Q: What surface does the binder cover on this target, a peptide ABC transporter ATP-binding protein from Bacillus?

A: It covers a patch made mostly of loops and helices, where aromatic and aliphatic side chains lie among charged ones. Every structure and binding outcome here is computed rather than measured.

Q: The target sequence is: MDLITFKNMSKEFNSGKQTNRVLTDVNLTIKENELVMITGRSGSGKTTLLNIIAGLDKPTSGSYFYRNHDLTNKNYKQLADFRQNKIGIILQNYPLVDEKNVFENVKIPLWNSDLSKEKQEQHIIEMLRYVGLENKAKAYPKELSGGEAQRVATARALINDPDCILADEPTGSLDEESEQIIFDLLTDLHRVGKTIIIVTHNKDLAKQGERQINISNGVFHSVR

The starting design, a 63-residue minibinder, is: RKIENFSDLTKEEKKEVAERIKEDFPEIFDEDGNLTPFGKMLLRIFLGHEYLEIVEEYIEENQ

Modelled complex:
Amino acid sequence: MDLITFKNMSKEFNSGKQTNRVLTDVNLTIKENELVMITGRSGSGKTTLLNIIAGLDKPTSGSYFYRNHDLTNKNYKQLADFRQNKIGIILQNYPLVDEKNVFENVKIPLWNSDLSKEKQEQHIIEMLRYVGLENKAKAYPKELSGGEAQRVATARALINDPDCILADEPTGSLDEESEQIIFDLLTDLHRVGKTIIIVTHNKDLAKQGERQINISNGVFHSVR
Amino acid sequence: RKIENFSDLTKEEKKEVAERIKEDFPEIFDEDGNLTPFGKMLLRIFLGHEYLEIVEEYIEENQ
């Protein structure tokens, strides 16, 4: 089953009179239950691709489908509904809110949820147990190791039970042991039926995925 | 509570939503009462794009 489909998708950014094409004629299909590793150098278009998948940005041209739904011309409100219910996002640039404890950070995506307060608390505690941080619920981000903070960010990305997890350099600031712990959490989610898309410049980590795609100058190249 | 149709909200209801966000997330506002870059992304990514619009309108009306 196809989950994400791009047909001749391009993305450009205008700066004054210059046009910068960051993605060029992308044709890509990601199926349900895939573990996809996307590699490329800084500035290759990896983050732009993730932002378009997540509905945080729009293609300049071409088509974007999520399952059978055409997202190409949806406005940002319609994309936000899609993002909240379908996609969990782990971004290197958005760690934790320092003024909130672990429990409160994981709760953020539930802010206007229809779930009862009791169900929200149950889900948050279950998710913290899943990432091995149940006993840290009242800790604040400055009391956490980098690996612990990244596990909290992972729990936050998962709290709405998304079908697809997008991770942009989810281990880029971690030591080797912590990196493997986060990657193992993501592969466990893949094993239970989630679609996992990881953007990384770490080629050794990328070899552990099922499918590798390299982006160079906005153009996709199959690695295997 | 999940807001399903933002076009149905009155101006007063939008103001109440913005004030609730300011109460729950005071740290995403700077000293001048504007959203920080982090606050804009928190609203877009974790709460929803419509909440960003509501908060931005609220800030503009109070300037």

How do they meet?

A: The binder's first helix and the loop after it lie against target W111, K100 and I108. Its second helix runs across target L56, Y94 and I108, and its third reaches Y76, K77 and N112. Each step is compared with the running best, initially this design.

Q: Give a verdict on the binder swaps E to Q at position 27, I to Q at position 45 and F to Q at position 46: tighter, looser or the same?

A: Much looser, by prediction, with no reliable placement on the target. Binder E27 pairs with target K100, I45 rests on L56 and Y94, and F46 on I108 and R156. Glutamines remove a charge and nonpolar surface together, so no one swap takes the blame.

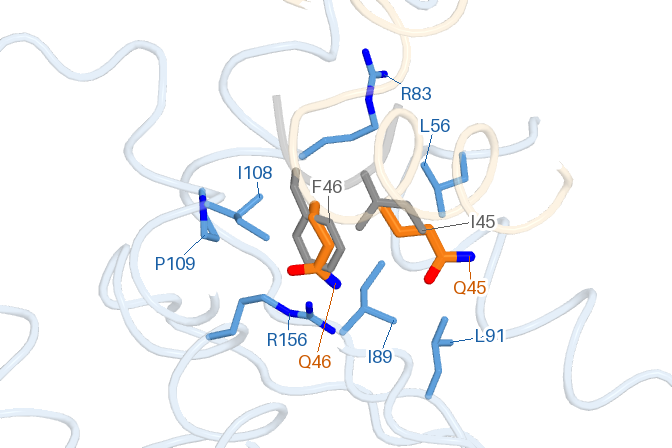
F to Q at position 46 and I to Q at position 45 near target L56, I108 and R156, with old side chains gray, new ones orange and target residues blue. Only one of the repeated predictions is pictured each time, with dashes for its possible hydrogen bonds; the text goes by what most predictions agree on, which may be fewer bonds.

Q: Are I to V at position 3, L to D at position 47 and Y to I at position 51 deleterious to binding?

A: Yes, severely so in the prediction, which leaves the pose uncertain. Binder I3 only grazes target N112, but L47 and Y51 both lean on W111, and Y51 hydrogen-bonds to N112. Losing that cover for the tryptophan is a plausible cause.

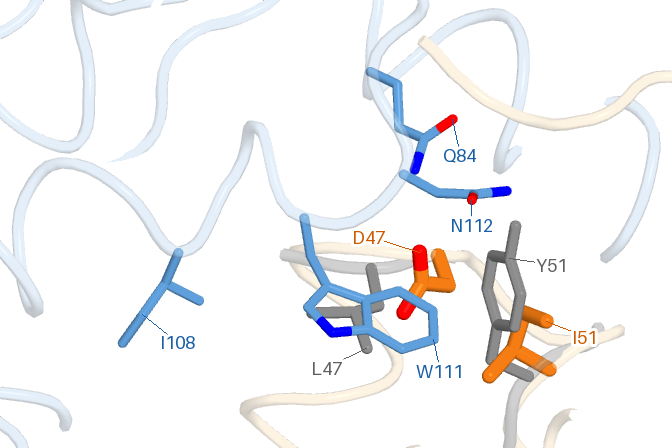
Y to I at position 51 and L to D at position 47, overlaid on the earlier pose, near target W111 and N112.

Q: With F to H at position 38, would you call the binder stronger or weaker?

A: Neither; predicted binding is comparable. The binder's phenylalanine touches target V97, while histidine touches P95 instead, so a more polar ring seems tolerable here. The swap is not kept.

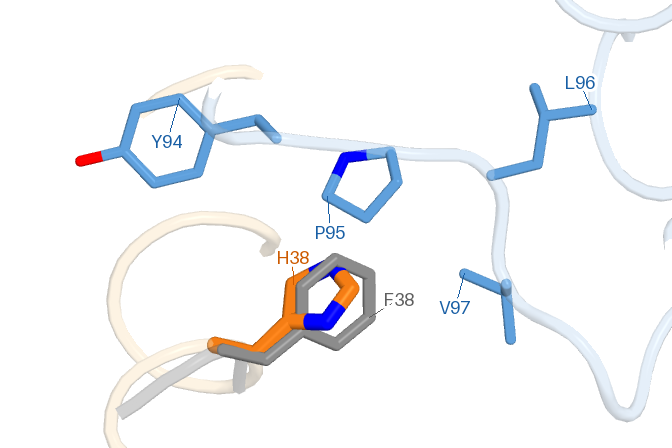
F to H at position 38 beside target P95 and V97.

Q: Is binding preserved with D to S at position 24, F to Y at position 46 and Y to D at position 51?

A: No, it is predicted to fall sharply, and no dependable complex emerges. Binder D24 hydrogen-bonds to target W111 and K100, F46 lies on I108, and Y51 covers W111. The swaps disturb both flanks of that tryptophan, but their effects cannot be separated.

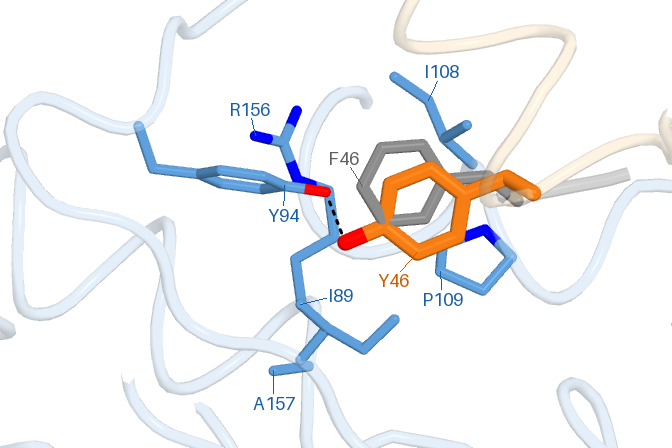
F to Y at position 46 among target Y94, I108, P109 and R156.

Q: Could F to H at position 25 weaken the interaction?

A: Yes, it is expected to weaken it greatly, leaving the docking unresolved. Binder F25 nestles against target K100, I108 and W111. Histidine is smaller and more polar, and probably suits this largely nonpolar niche poorly.

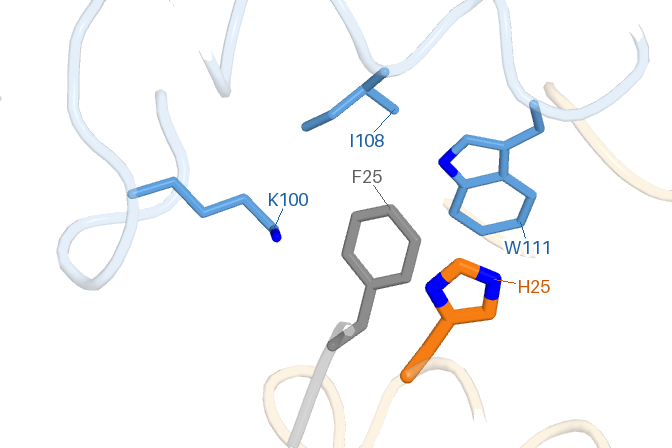
F to H at position 25 beside target K100, I108 and W111.

Q: Are R to Y at position 1, I to Q at position 45 and L to E at position 47 a gain or a loss?

A: Seemingly a large loss, as the prediction finds no convincing pose. Binder R1 hardly reaches target N112, whereas I45 sits on L56 and Y94, and L47 on W111. Making those hydrophobic positions polar is the likelier cause, though neither is isolated.

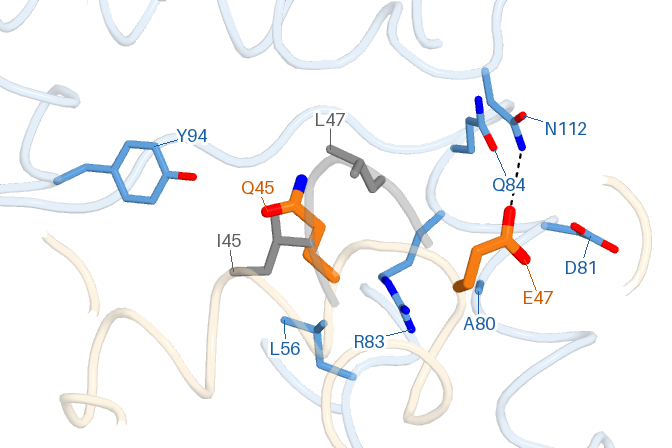
I to Q at position 45 and L to E at position 47, with target L56, Q84, Y94 and N112.

Q: What is the verdict on N to S at position 5, L to M at position 42 and E to W at position 50?

A: Looser, as modelled. Binder position 5 loses its faint touch on target K77, M42 only brushes the I108 that leucine rested on, and position 50 moves from K77 to A80. Binder F25 also leaves I108, so poorer packing there may contribute.

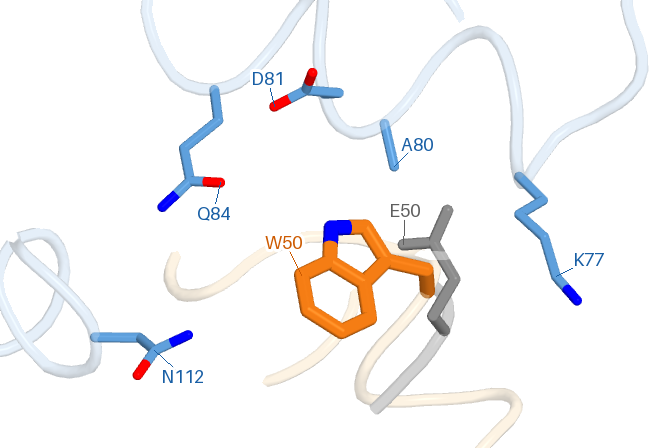
E to W at position 50 near target K77, A80 and Q84.

Q: Is D to L at position 24 deleterious?

A: Yes, heavily, by prediction; the binder finds no settled position. Binder D24 hydrogen-bonds to target W111 and, through backbone, to K100. Leucine cannot accept a side-chain hydrogen bond, which suggests this spot needs more than hydrophobic bulk.

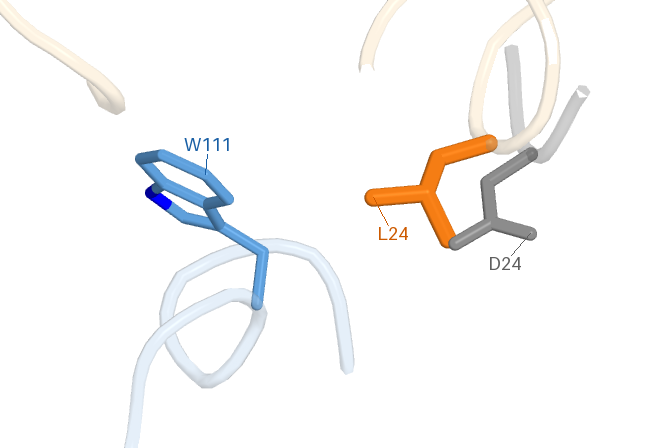
D to L at position 24 beside target W111.

Q: Would H to D at position 49 make a stronger or weaker binder?

A: Much stronger, by prediction, and it becomes the running best. The binder's histidine touches only target Y76. Aspartate keeps that contact, adds A80 and forms a salt bridge with R83, while binder E53 pairs with K77. Negative charge appears to suit this basic helix. Farther off, binder R20 gains a hydrogen bond to the backbone of target W111, and D24 settles against that residue.

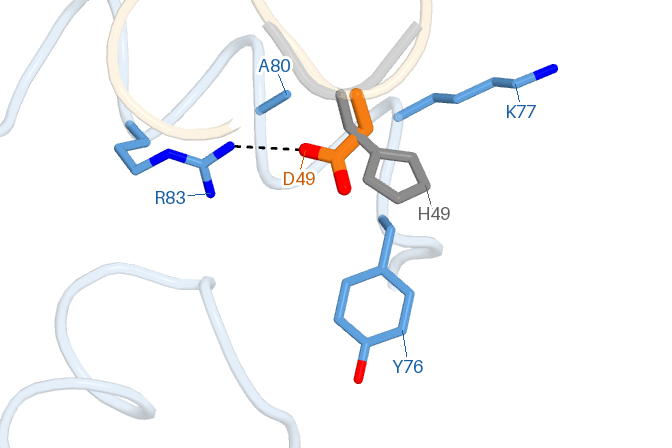
H to D at position 49 with target Y76, K77, A80 and R83.

Q: Is binding preserved with F to E at position 46?

A: Preserved and improved in the prediction, so this joins D49 in the running best. The binder's phenylalanine lies against target I108, P109 and R156. Glutamate still touches I108 and P109, and adds a hydrogen bond to Y94 and a backbone one to Q84. This site evidently has polar partners that a phenyl ring leaves unused. The gain comes despite binder E53 losing its salt bridge to target K77.

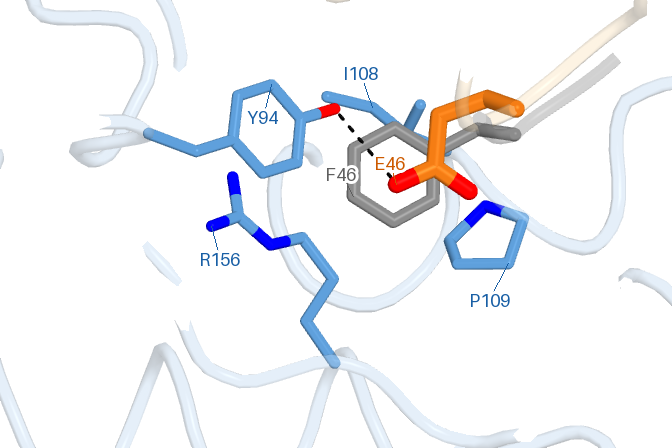
F to E at position 46 among target Y94, I108, P109 and R156.

Q: Could L to N at position 42 weaken the interaction?

A: Yes, the predicted weakening is large. Binder L42 now rests on target Y94, and asparagine keeps that contact while adding a hydrogen bond. Binder E46 gains a salt bridge with target R156, and K2 slips off N112. These contacts do not explain the drop.

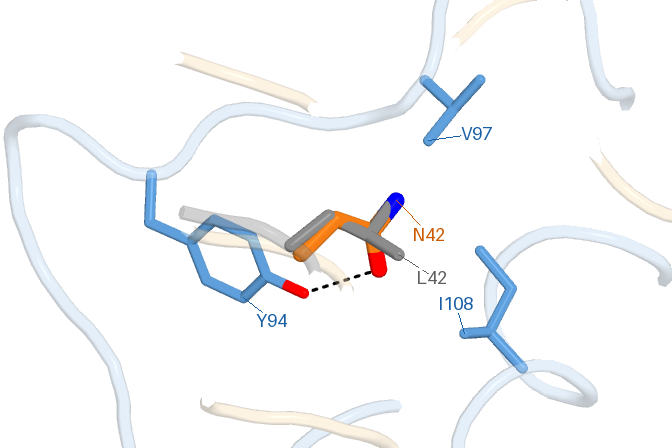
L to N at position 42 near target Y94, V97 and I108.

Q: Are K to H at position 2, F to V at position 38 and M to W at position 41 a gain or a loss?

A: A large predicted loss. Binder position 2 shifts from target N112 to D114. V38 keeps P95 but gives up Y94 and V97, and W41 trades N93 for L91 while staying on Y94. Binder L42 and I45 also lose target Y94, so the swaps together may disrupt packing around that tyrosine.

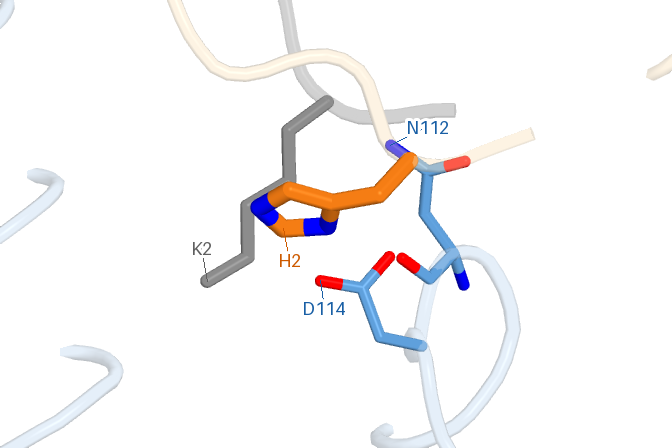
K to H at position 2 beside target N112 and D114.

Q: Tighter, looser or the same with L to N at position 42, E to N at position 50 and Y to F at position 51?

A: Tighter, as computed, and all three enter the running best. Binder N42 adds a hydrogen bond to target Y94, and N50 stays against K77. F51 gives up tyrosine's hydrogen bond to N112 but lies against both W111 and N112, while binder I3 gains a backbone hydrogen bond to N112. Since N42 alone fares badly, the predicted benefit belongs to the combination, and the contacts do not show why it reverses the result.

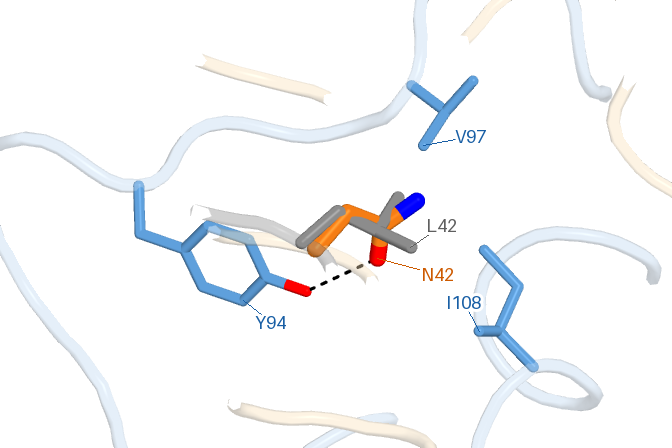
L to N at position 42 with target Y94, V97 and I108.

Q: Are I to L at position 3, L to F at position 47 and E to Y at position 53 deleterious?

A: Yes, strongly so by prediction, with no trustworthy arrangement. In the running best, binder I3 bonds through backbone to target N112, L47 touches W111, and E53 again pairs with K77. Crowding at 47 or lost charge at 53 could each be responsible.

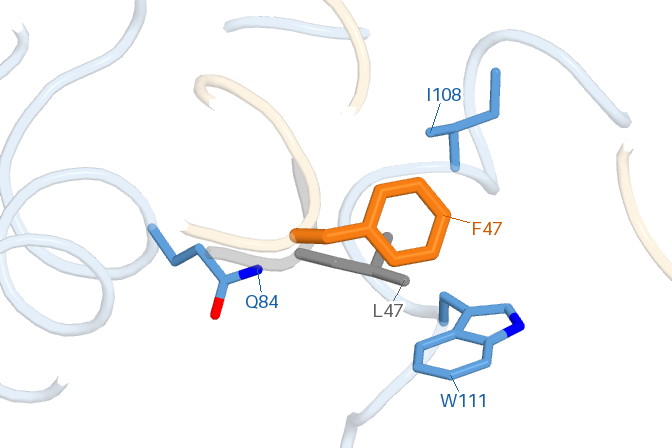
L to F at position 47 near target Q84, I108 and W111.

Q: Would R to E at position 20 give a stronger or weaker binder?

A: Neither; predicted binding is similar. Both side chains lie against target W111, and binder R1 now touches it too. Charge seems to matter little at position 20, and the running best keeps arginine.

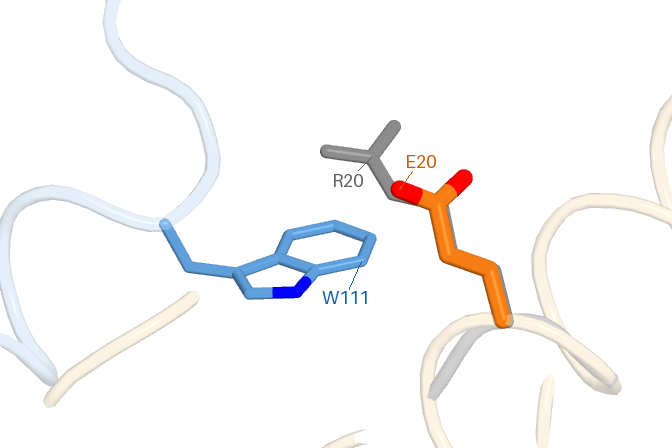
R to E at position 20 beside target W111.

Q: Is binding preserved with M to N at position 41?

A: No, the prediction has it reduced. Binder M41 rests on target Y94, which the shorter, polar asparagine scarcely reaches. Binder F38 also loses Y94, and E46 loses packing on P109 and R156, suggesting that methionine helps seat this helix.

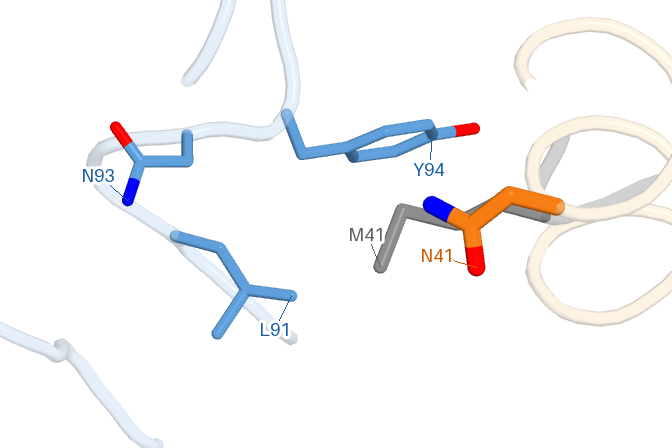
M to N at position 41 near target L91, N93 and Y94.

Q: Could R to N at position 20, I to M at position 45 and E to T at position 53 weaken the interaction?

A: Yes, a steep decline is expected, and the pose becomes doubtful. Binder R20 touches target W111, I45 fits against L56 and Y94, and E53 pairs with K77. Position 20 tolerates glutamate, which points tentatively to the changed shape at 45 or lost charge at 53.

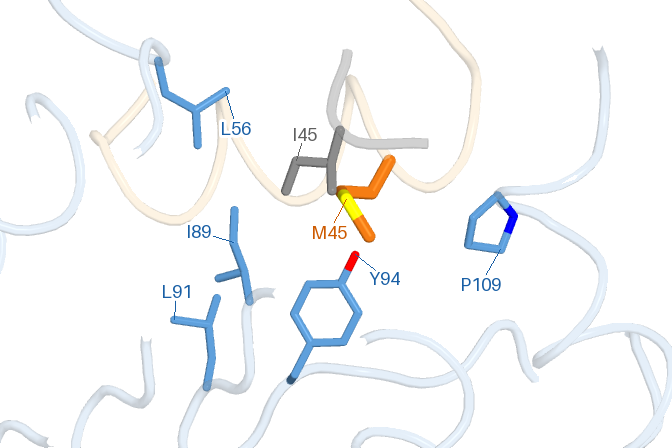
I to M at position 45 among target L56, I89, L91 and Y94.

Q: Is I to R at position 45 a gain or a loss?

A: Seemingly a large loss, with no credible complex predicted. Arginine puts a long, charged side chain where the binder's isoleucine meets target L56 and Y94. Every replacement tried here accompanies a poor result, consistent with a need for a compact, branched hydrophobe, though only this one is isolated.

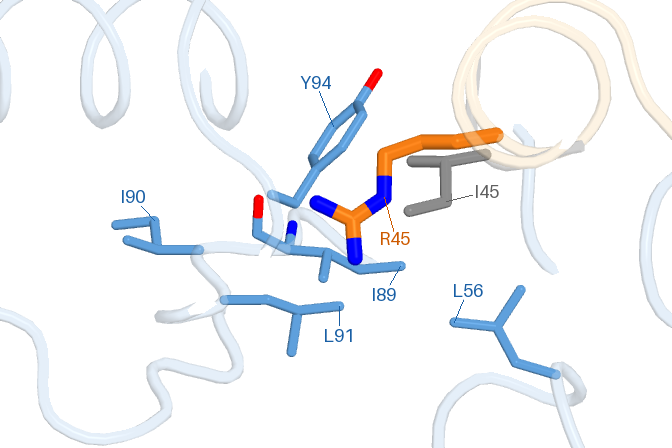
I to R at position 45, overlaid on the earlier pose, near target L56, I89, L91 and Y94.

Q: Which design comes out best overall?

A: The one carrying N42, E46, D49, N50 and F51. It is predicted to bind far better than the start, with a confidently modelled interface.

Its sequence is: RKIENFSDLTKEEKKEVAERIKEDFPEIFDEDGNLTPFGKMNLRIELGDNFLEIVEEYIEENQ

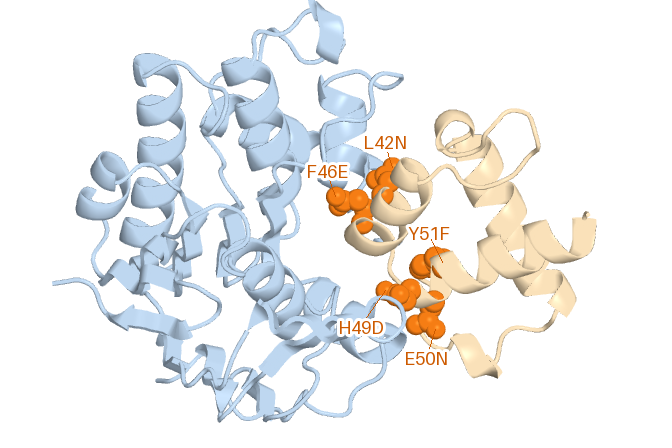
The whole final complex, with the target pale blue, the binder pale orange and side chains that differ from the start as orange spheres.

Q: What does this target want from a binder?

A: The predictions favor nonpolar packing with well-placed acids. Around target W111 and I108, they favor phenylalanine at binder position 25 and aspartate at 24, with L47 and F51 supported less directly. On target L56 and Y94, they favor isoleucine at 45 and methionine at 41.

The clearest predicted gains are aspartate at binder position 49, facing target R83, and glutamate at 46, which bonds to Y94 and, in the best design, pairs with R156. Binder E27 and E53 also pair with target lysines, though neither is tested alone. Positions 20 and 38 tolerate glutamate and histidine, respectively.

The predictions argue against leucine at binder position 24, histidine at 25, asparagine at 41 and arginine at 45. They favor asparagine at 42 only in the company of N50 and F51.